A two-helix minibinder against Paracoccus ribonuclease H

The surface covered by the binder ran across the strands, helices and loops of Paracoccus ribonuclease H, an enzyme that cleaves RNA in RNA–DNA hybrids. It mixed charged side chains, many of them arginines, with aromatic and small residues.

The target sequence was: MPTHPSSPCDAKPVAGKTRLKIYTDGSSLGNTGPSGWAYVVVAVDADGNVVDRHERSMAGRNVSTNNRAEMAAALNAMQFADSYRTPEGQPAASVMICTDSQYVLKGFTEWLPGWMARGWRKSNGDAVENRDLWERLMAAAEGLPLTWHKIKGHSGHPENERADQLAKAAAERAAAQLNIPA

The starting binder, 69 residues long, was: QKIEEDIKEFLKELLALMQEALDIFNEFMWEIYESKGDGASDEEIKFLEKIQKNLQREIQILEKAIKKL

In silico complex, binder last:
């Protein structure tokens, strides 16, 4: 929501009415293994009409894990969302990241506060894994009107299935580039 | 008429190059993240992320310009 401007010189950009729904997926061929990520963006106006679409995928140059590929997908989705502007030059009114990853969803929405309060230690005392990417995700999310949506696999979301296909294809490209049999 | 089509094709070609540049950049950034920052400071990473964001914005501008032609 825009703040109440105190003068013309202090006016902040008014958020547009466009909402972003971003479907993310990460894929890894092993733990660790060749990996890829993808996102599919659907921009929706106030009336619910699709006004824009974007997609991107990336094959990793190094082996990774499925959780890190899922986190990379979310990070790149947030970076896209932060850069997004309507034709009128306005940022998105909301950004919904849709994922089937319990790890990313619960980590970001439930576990992060406790991890930070305990110095990045799990309840059993072990170091929290992937702290580096969690810190990048928090930085990328700052200032975004971000919400999360859990997608169940095979739930009839064509955009999620497209993101899955793109991420798997990217992991297969990574395997070929790394000369690692799938 | 012909000039407008030439401009549109030029912009599409430029867009393709910028998309490839973004892919190269994203691949490099992922490699940095997977190396756990070994050899790159947080300040260097933030600088690269800023360039990445600017490139994404320029791609969006170009996509919209092509659509209007």
């Amino acid at each position: 929501m825009p703040t109440h401007p105190s003068s013309p010189c202090d006016a902040k950009p008014v958020a547009g009415k466009t909402r972003l729904k971003i479907y993310t997926d990460g894929s890894s061929l092993g733990n660790t293994g060749p990996s890829g990520w993808a996102y599919v963006v659907v921009a929706v106006d106030a009336d619910g009409n699709v006004v824009d679409r974007h997609e991107r995928s990336m094959a990793g140059r190094n082996v990774s894990t499925n959780n890190r590929a899922e986190m990379a997908a979310a990070l790149n989705a947030m970076q896209f969302a932060d850069s997004y502007r309507t034709p009128e030059g306005q940022p998105a009114a909301s950004v919904m990241i849709c994922t089937d990853s319990q790890y990313v969803l619960k980590g970001f929405t439930e576990w992060l506060p406790g991890w930070m309060a305990r110095g990045w230690r799990k309840s059993n005392g072990d170091a929290v894994e992937n702290r580096d990417l969690w810190e990048r995700l928090m930085a990328a999310a700052e200032g975004l009107p971000l919400t999360w949506h859990k997608i169940k696999g095979h739930s009839g979301h064509p955009e999620n299935e497209r993101a899955d296909q793109l991420a798997k294809a990217a992991a297969e490209r990574a395997a070929a580039q790394l000369n690692i049999p799938a | 008429q012909k000039i407008e089509e030439d401009i549109k094709e030029f912009l599409k070609e430029l867009l393709a190059l910028m998309q490839e540049a973004l892919d190269i950049f994203n691949e490099f950034m992922w490699e940095i993240y997977e190396s756990k920052g070994d050899g790159a400071s947080d300040e260097e990473i933030k600088f690269l992320e800023k360039i990445q964001k600017n490139l994404q914005r320029e791609i969006q501008i170009l996509e919209k310009a092509i659509k209007k032609l």

All the structures and effects we will discuss were computed from a model and remain unverified by experiment. Each mutant was made from, and compared with, the best design so far, which we will call the working design.

We began with Glu34Arg, in the binder's first helix, and it was flagged for a possible large loss of affinity. Glu34 had hydrogen-bonded to target Ser64 and formed a salt bridge with Arg68. The mutant could not be placed reliably, plausibly because it brought one positive charge up against another.

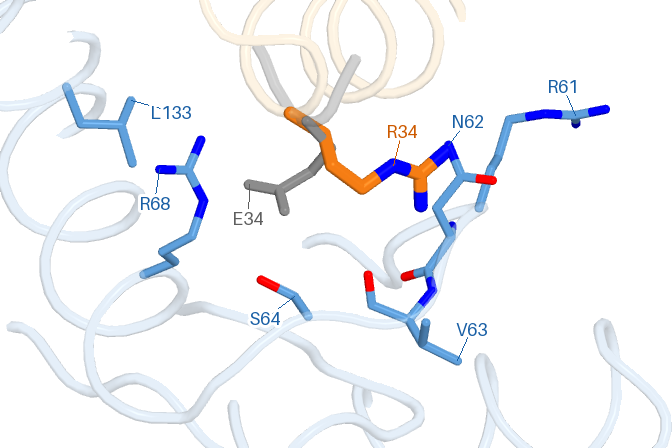
Glu34Arg overlaid on the earlier pose near target Ser64 and Arg68, with the old side chain gray, the new one orange and target residues blue. Throughout, dashed lines are the polar contacts of just the one model drawn; only those that persist from model to model count as bonds in the text.

With Trp30Gln and Ile61Ala together, predicted affinity fell steeply. Binder Trp30 had lain across target Ser35 to Trp37, Met58 to Gly60, Ala69 and Ala72, while Ile61 had no steady contact. The new pose was uncertain. Losing the broad ring was the likelier cause, though the replacements were not separated.

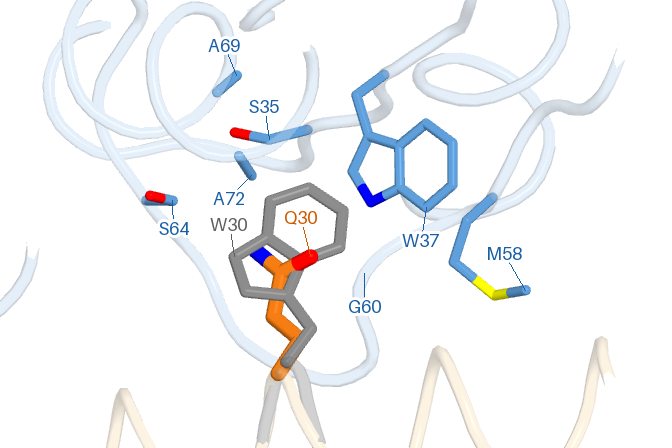
Trp30Gln overlaid on the earlier pose, among target Trp37, Met58, Ala69 and Ala72.

Given Gln56Lys, in its second helix, the binder was expected to bind much worse. The glutamine had hydrogen-bonded to target Ser83 and the backbone of Phe80. No dependable pose emerged, and a charge may have been costly so close to that aromatic residue.

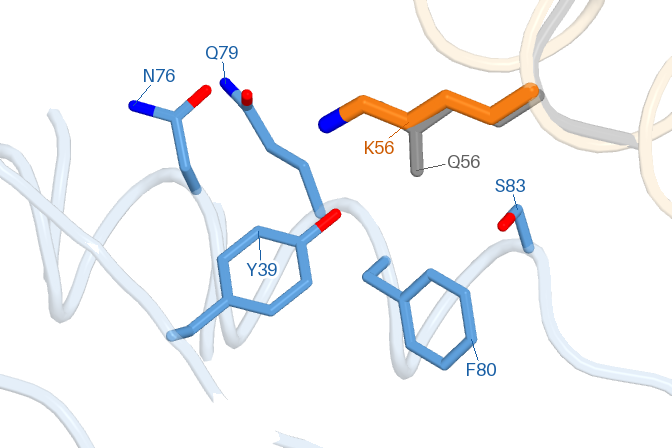
Gln56Lys overlaid on the earlier pose, beside target Phe80 and Ser83.

The Glu34Asn mutant fell far short of the working design in predicted binding. Its placement was unresolved, but a shorter, neutral amide could not keep the salt bridge to target Arg68. Removing the charge, like reversing it, was damaging, which suggested that the acid itself mattered.

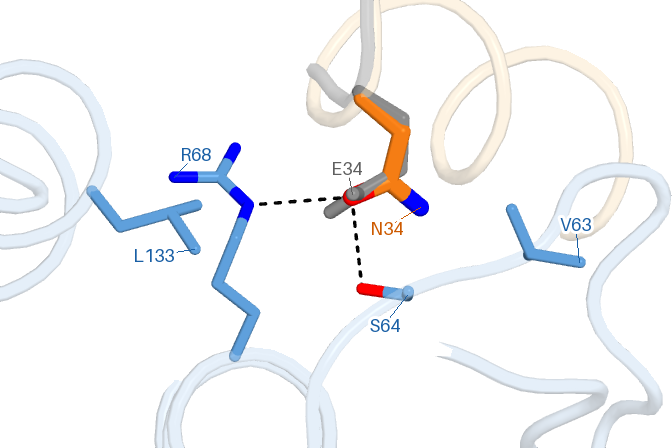
Glu34Asn near target Ser64 and Arg68.

Following Lys46Tyr and Glu63Asp, both in the second helix, computed affinity dropped sharply. Lys46 had only grazed target Arg136, and Glu63 had only grazed His54. The model settled on no pose, and such light contacts did not explain the loss.

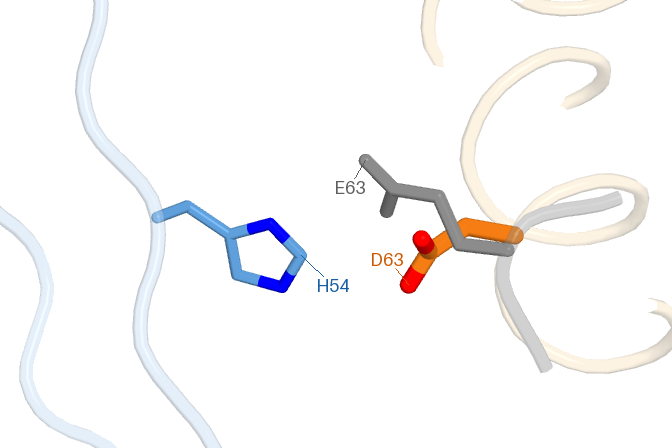
Glu63Asp beside target His54.

The pairing of Glu31Tyr with Glu49Asp was flagged for a possible large affinity loss. These binder glutamates had formed salt bridges with target Arg61 and Arg136, respectively. Tyrosine removed one charge and aspartate shortened the reach of the other, but with no trustworthy pose and no single mutants, neither could be blamed alone.

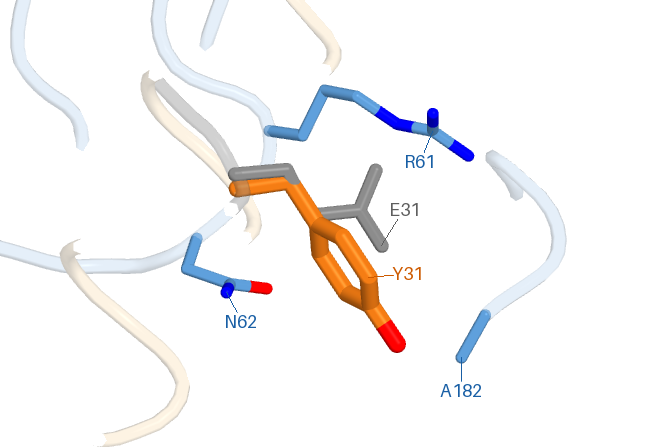
Glu31Tyr near target Arg61 and Asn62.

With Asn26Asp and Tyr33Gly, predicted affinity declined. Binder Asn26 had brushed target Trp37, Arg56, Met58 and Asn76. Tyr33 had rested against Leu75, Leu133 and Arg136, with a backbone hydrogen bond to Arg68. The pose became doubtful. Glycine removed the ring and tends to loosen helices, although the new aspartate may also have contributed.

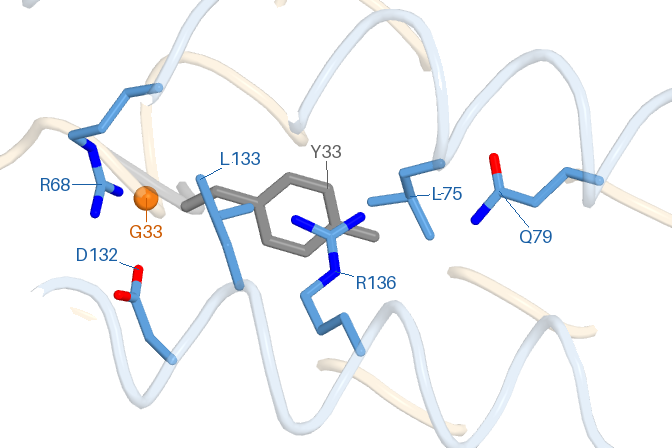
Tyr33Gly near target Arg68, Leu75, Leu133 and Arg136.

Given Lys36Asn, in the loop between its helices, the binder was expected to bind far less well. Lys36 had leaned against target Asp132, and the mutant had no reliable placement. Lost charge attraction or an altered loop was conceivable, but that modest contact hardly explained the size of the effect.

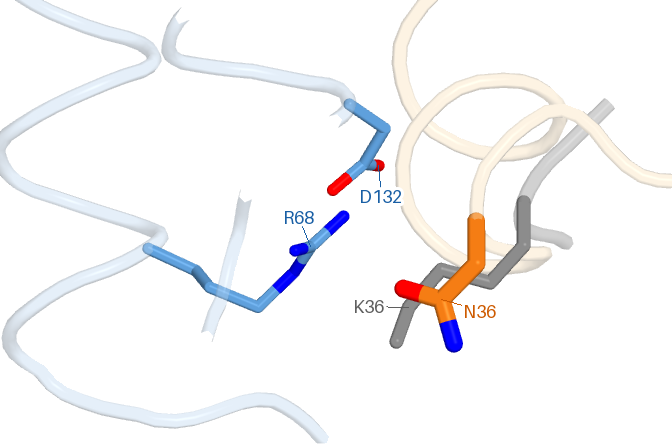
Lys36Asn near target Arg68 and Asp132.

The Lys67Phe mutant trailed the working design in modelled binding. Near the end of the second helix, Lys67 had formed a salt bridge with target Asp52. The new arrangement was uncertain, but a neutral ring offered nothing comparable to that acid.

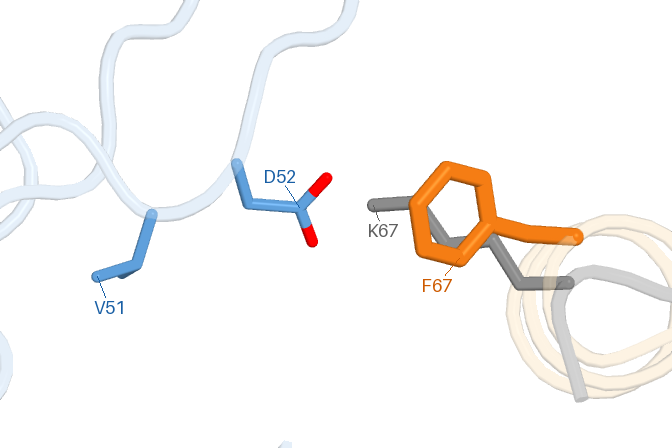
Lys67Phe beside target Val51 and Asp52.

After Gln56Glu, computed affinity was much lower, and the pose was again unclear. Glutamate kept glutamine's shape but could not donate a hydrogen bond to the backbone of target Phe80. Since lysine had also fared badly, this spot seemed to dislike either charge.

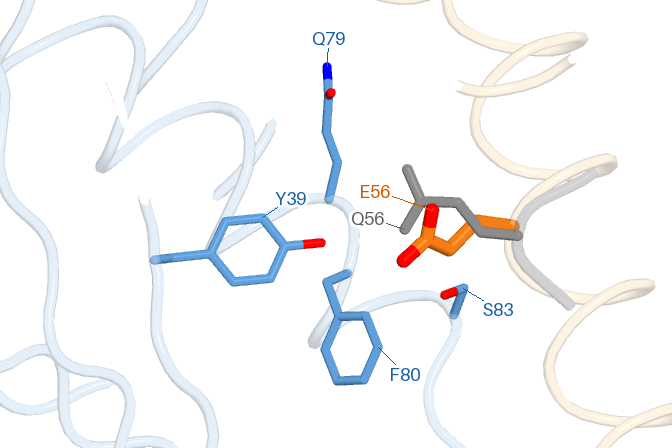
Gln56Glu near target Tyr39, Phe80 and Ser83.

Lys67Tyr was flagged for a possible loss of affinity, and the model could not position it with confidence. Tyrosine's hydroxyl apparently could not substitute for a positive charge facing target Asp52, echoing the phenylalanine result.

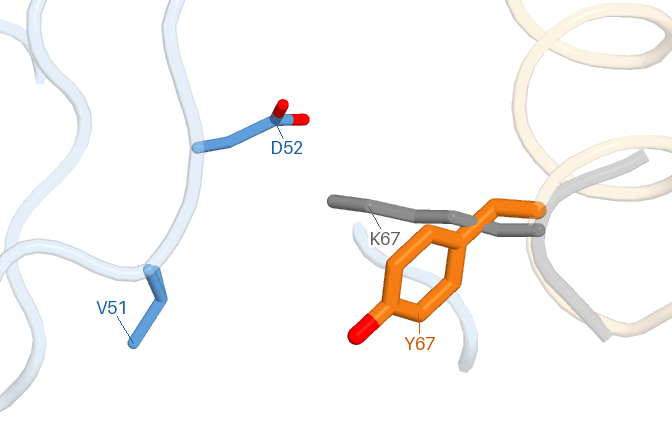
Lys67Tyr beside target Val51 and Asp52.

With Lys64His, in the second helix, predicted affinity rose greatly. Histidine kept the lysine's hydrogen bond to the backbone of target Arg85 and its contact with Pro87, and also touched Thr86. Elsewhere, binder Lys53 lost contact with Ser83. A compact, largely neutral ring may have suited this arginine-bearing loop better, though the contacts changed little for so large a gain. This mutant became the working design.

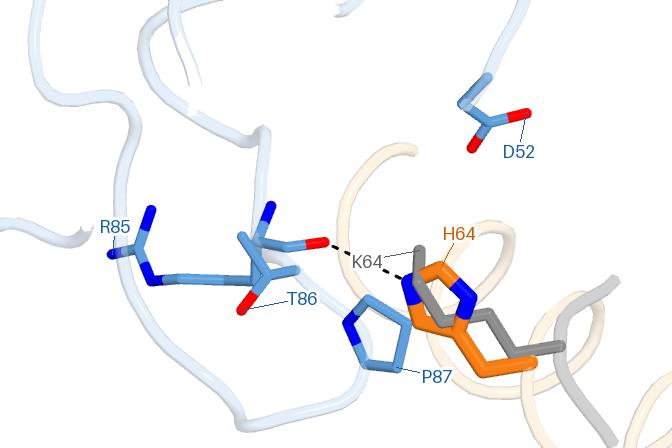
Lys64His against target Arg85, Thr86 and Pro87.

Given Leu22Ile, in the first helix, the binder was expected to bind about as before. Leucine had pressed against target Arg56, which isoleucine merely skimmed. Binder Tyr33 gained a hydrogen bond to Gln79, while Glu31 stopped resting on Arg61. These shifts may have balanced out, and leucine stayed.

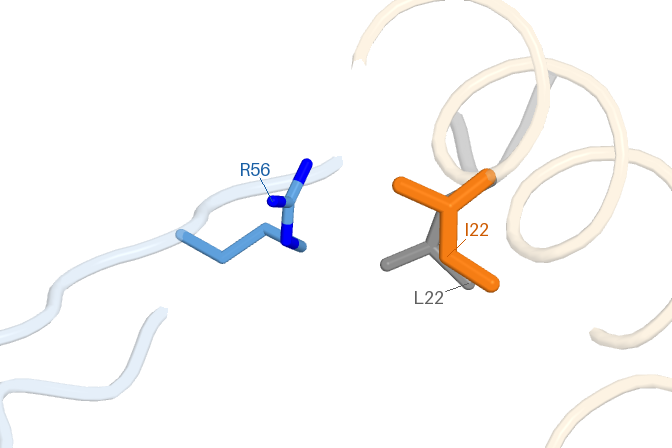
Leu22Ile beside target Arg56.

The Gln56Leu mutant surpassed the working design in predicted binding. By this stage the glutamine simply rested on target Phe80, whereas leucine fitted against Gln79, Phe80 and Ser83. Binder Gln52 gained hydrogen bonds to Asn76 and Gln79, although His64 lost Thr86 and Lys67 lost its bridge to Asp52. A preference for nonpolar packing here would also account for the lysine and glutamate results. Leu56 was carried forward.

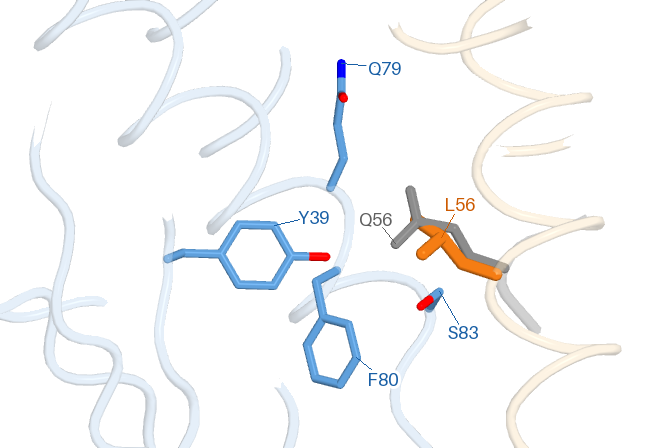
Gln56Leu against target Gln79, Phe80 and Ser83.

Following Glu31Gln, computed affinity was essentially maintained. The glutamate's packing and salt bridge with target Arg61 gave way to glancing contacts with Arg61 and Asn62. That bridge therefore seemed dispensable in this design, but with nothing gained, Glu31 remained.

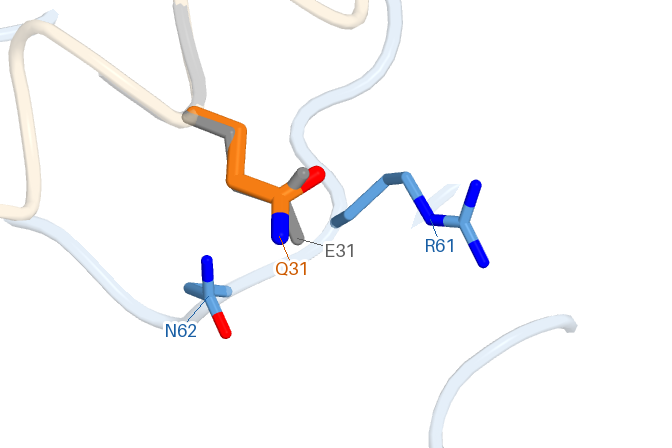
Glu31Gln near target Arg61 and Asn62.

Gln19Glu with Gln60Ile was flagged for a possible affinity gain. In the first helix, Glu19 turned a hydrogen bond with target Arg56 into a salt bridge. In the second, Ile60 gave up hydrogen bonds to Ser83 and the Arg85 backbone, kept contact with Tyr84, and nestled against Phe80 and Ser83.

Nearby, binder Lys53 gained a backbone hydrogen bond to Ser83, and Arg57 bonded to the backbones of Asp82 and Ser83. Binder Gln52 lost its recent hydrogen bonds, and Leu56 lost Gln79. Charge pairing, nonpolar packing or both could have supplied the gain, and both replacements entered the working design.

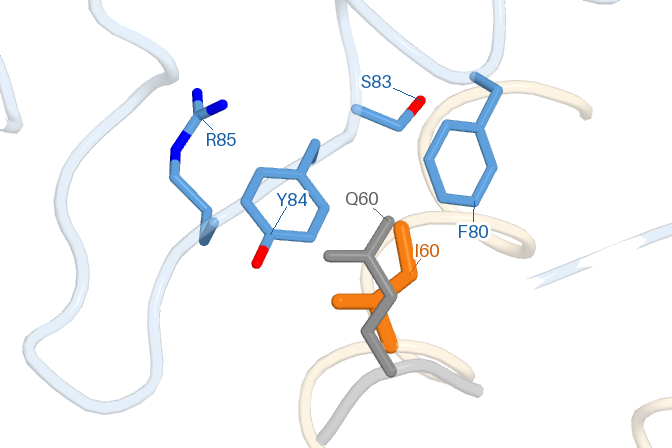
Gln60Ile among target Phe80, Ser83, Tyr84 and Arg85.

With Lys67Arg, predicted affinity stayed about level. The salt bridge to target Asp52 had returned in the working design, and arginine preserved it. Either positive side chain appeared to serve, and lysine was retained.

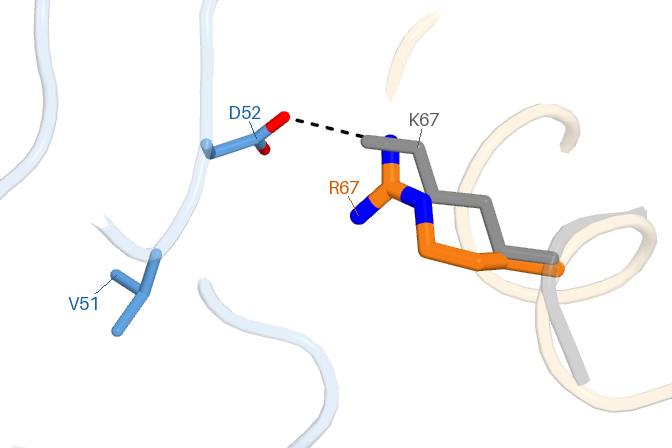
Lys67Arg beside target Val51 and Asp52.

Given Glu19Ser and Tyr33Trp, the binder was expected to bind worse. Serine traded the salt bridge with target Arg56 for side-chain and backbone hydrogen bonds. Tryptophan kept tyrosine's contacts with Arg68, Leu75, Leu133 and Arg136. The lost charge pair was the more visible explanation, but the bulkier ring could not be ruled out. Neither replacement was kept.

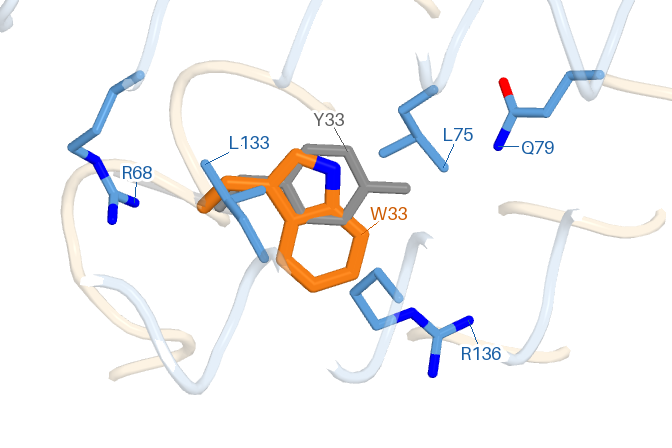
Tyr33Trp near target Arg68, Leu75, Leu133 and Arg136.

The best design overall thus carried Gln19Glu, Gln56Leu, Gln60Ile and Lys64His. It had a confidently modelled interface and was predicted to bind far better than the start.

Its sequence was: QKIEEDIKEFLKELLALMEEALDIFNEFMWEIYESKGDGASDEEIKFLEKIQKNLLREIIILEHAIKKL

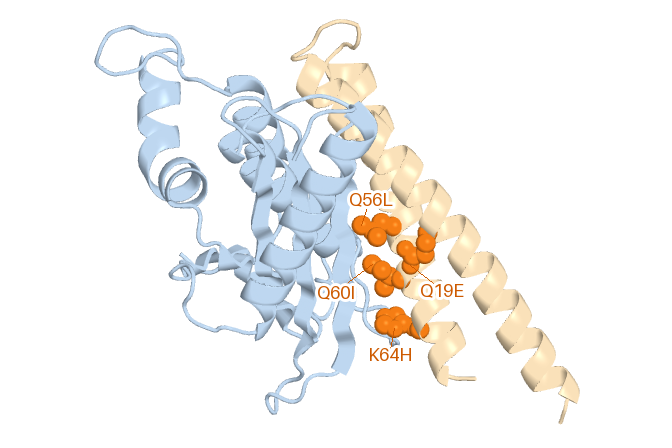
The final complex, with the target pale blue, the binder pale orange and side chains that differ from the start as orange spheres.

So what did this target want? Along the binder's first helix, the predictions favored acids facing arginines, most clearly Glu34 at target Arg68, with Glu19 and Asp23 paired to Arg56. They also favored keeping Trp30 over the patch around target Trp37 and Met58, and Tyr33 against Leu75 and Leu133, although those aromatics were only changed in double mutants.

Along the second helix, they favored nonpolar Leu56, and probably Ile60, against target Phe80, histidine at binder position 64 against the loop from Arg85 to Pro87, and lysine or arginine at position 67 facing Asp52. They argued against removing or reversing the charge at binder position 34, placing either charge at 56, putting asparagine at 36, or using an aromatic ring at 67.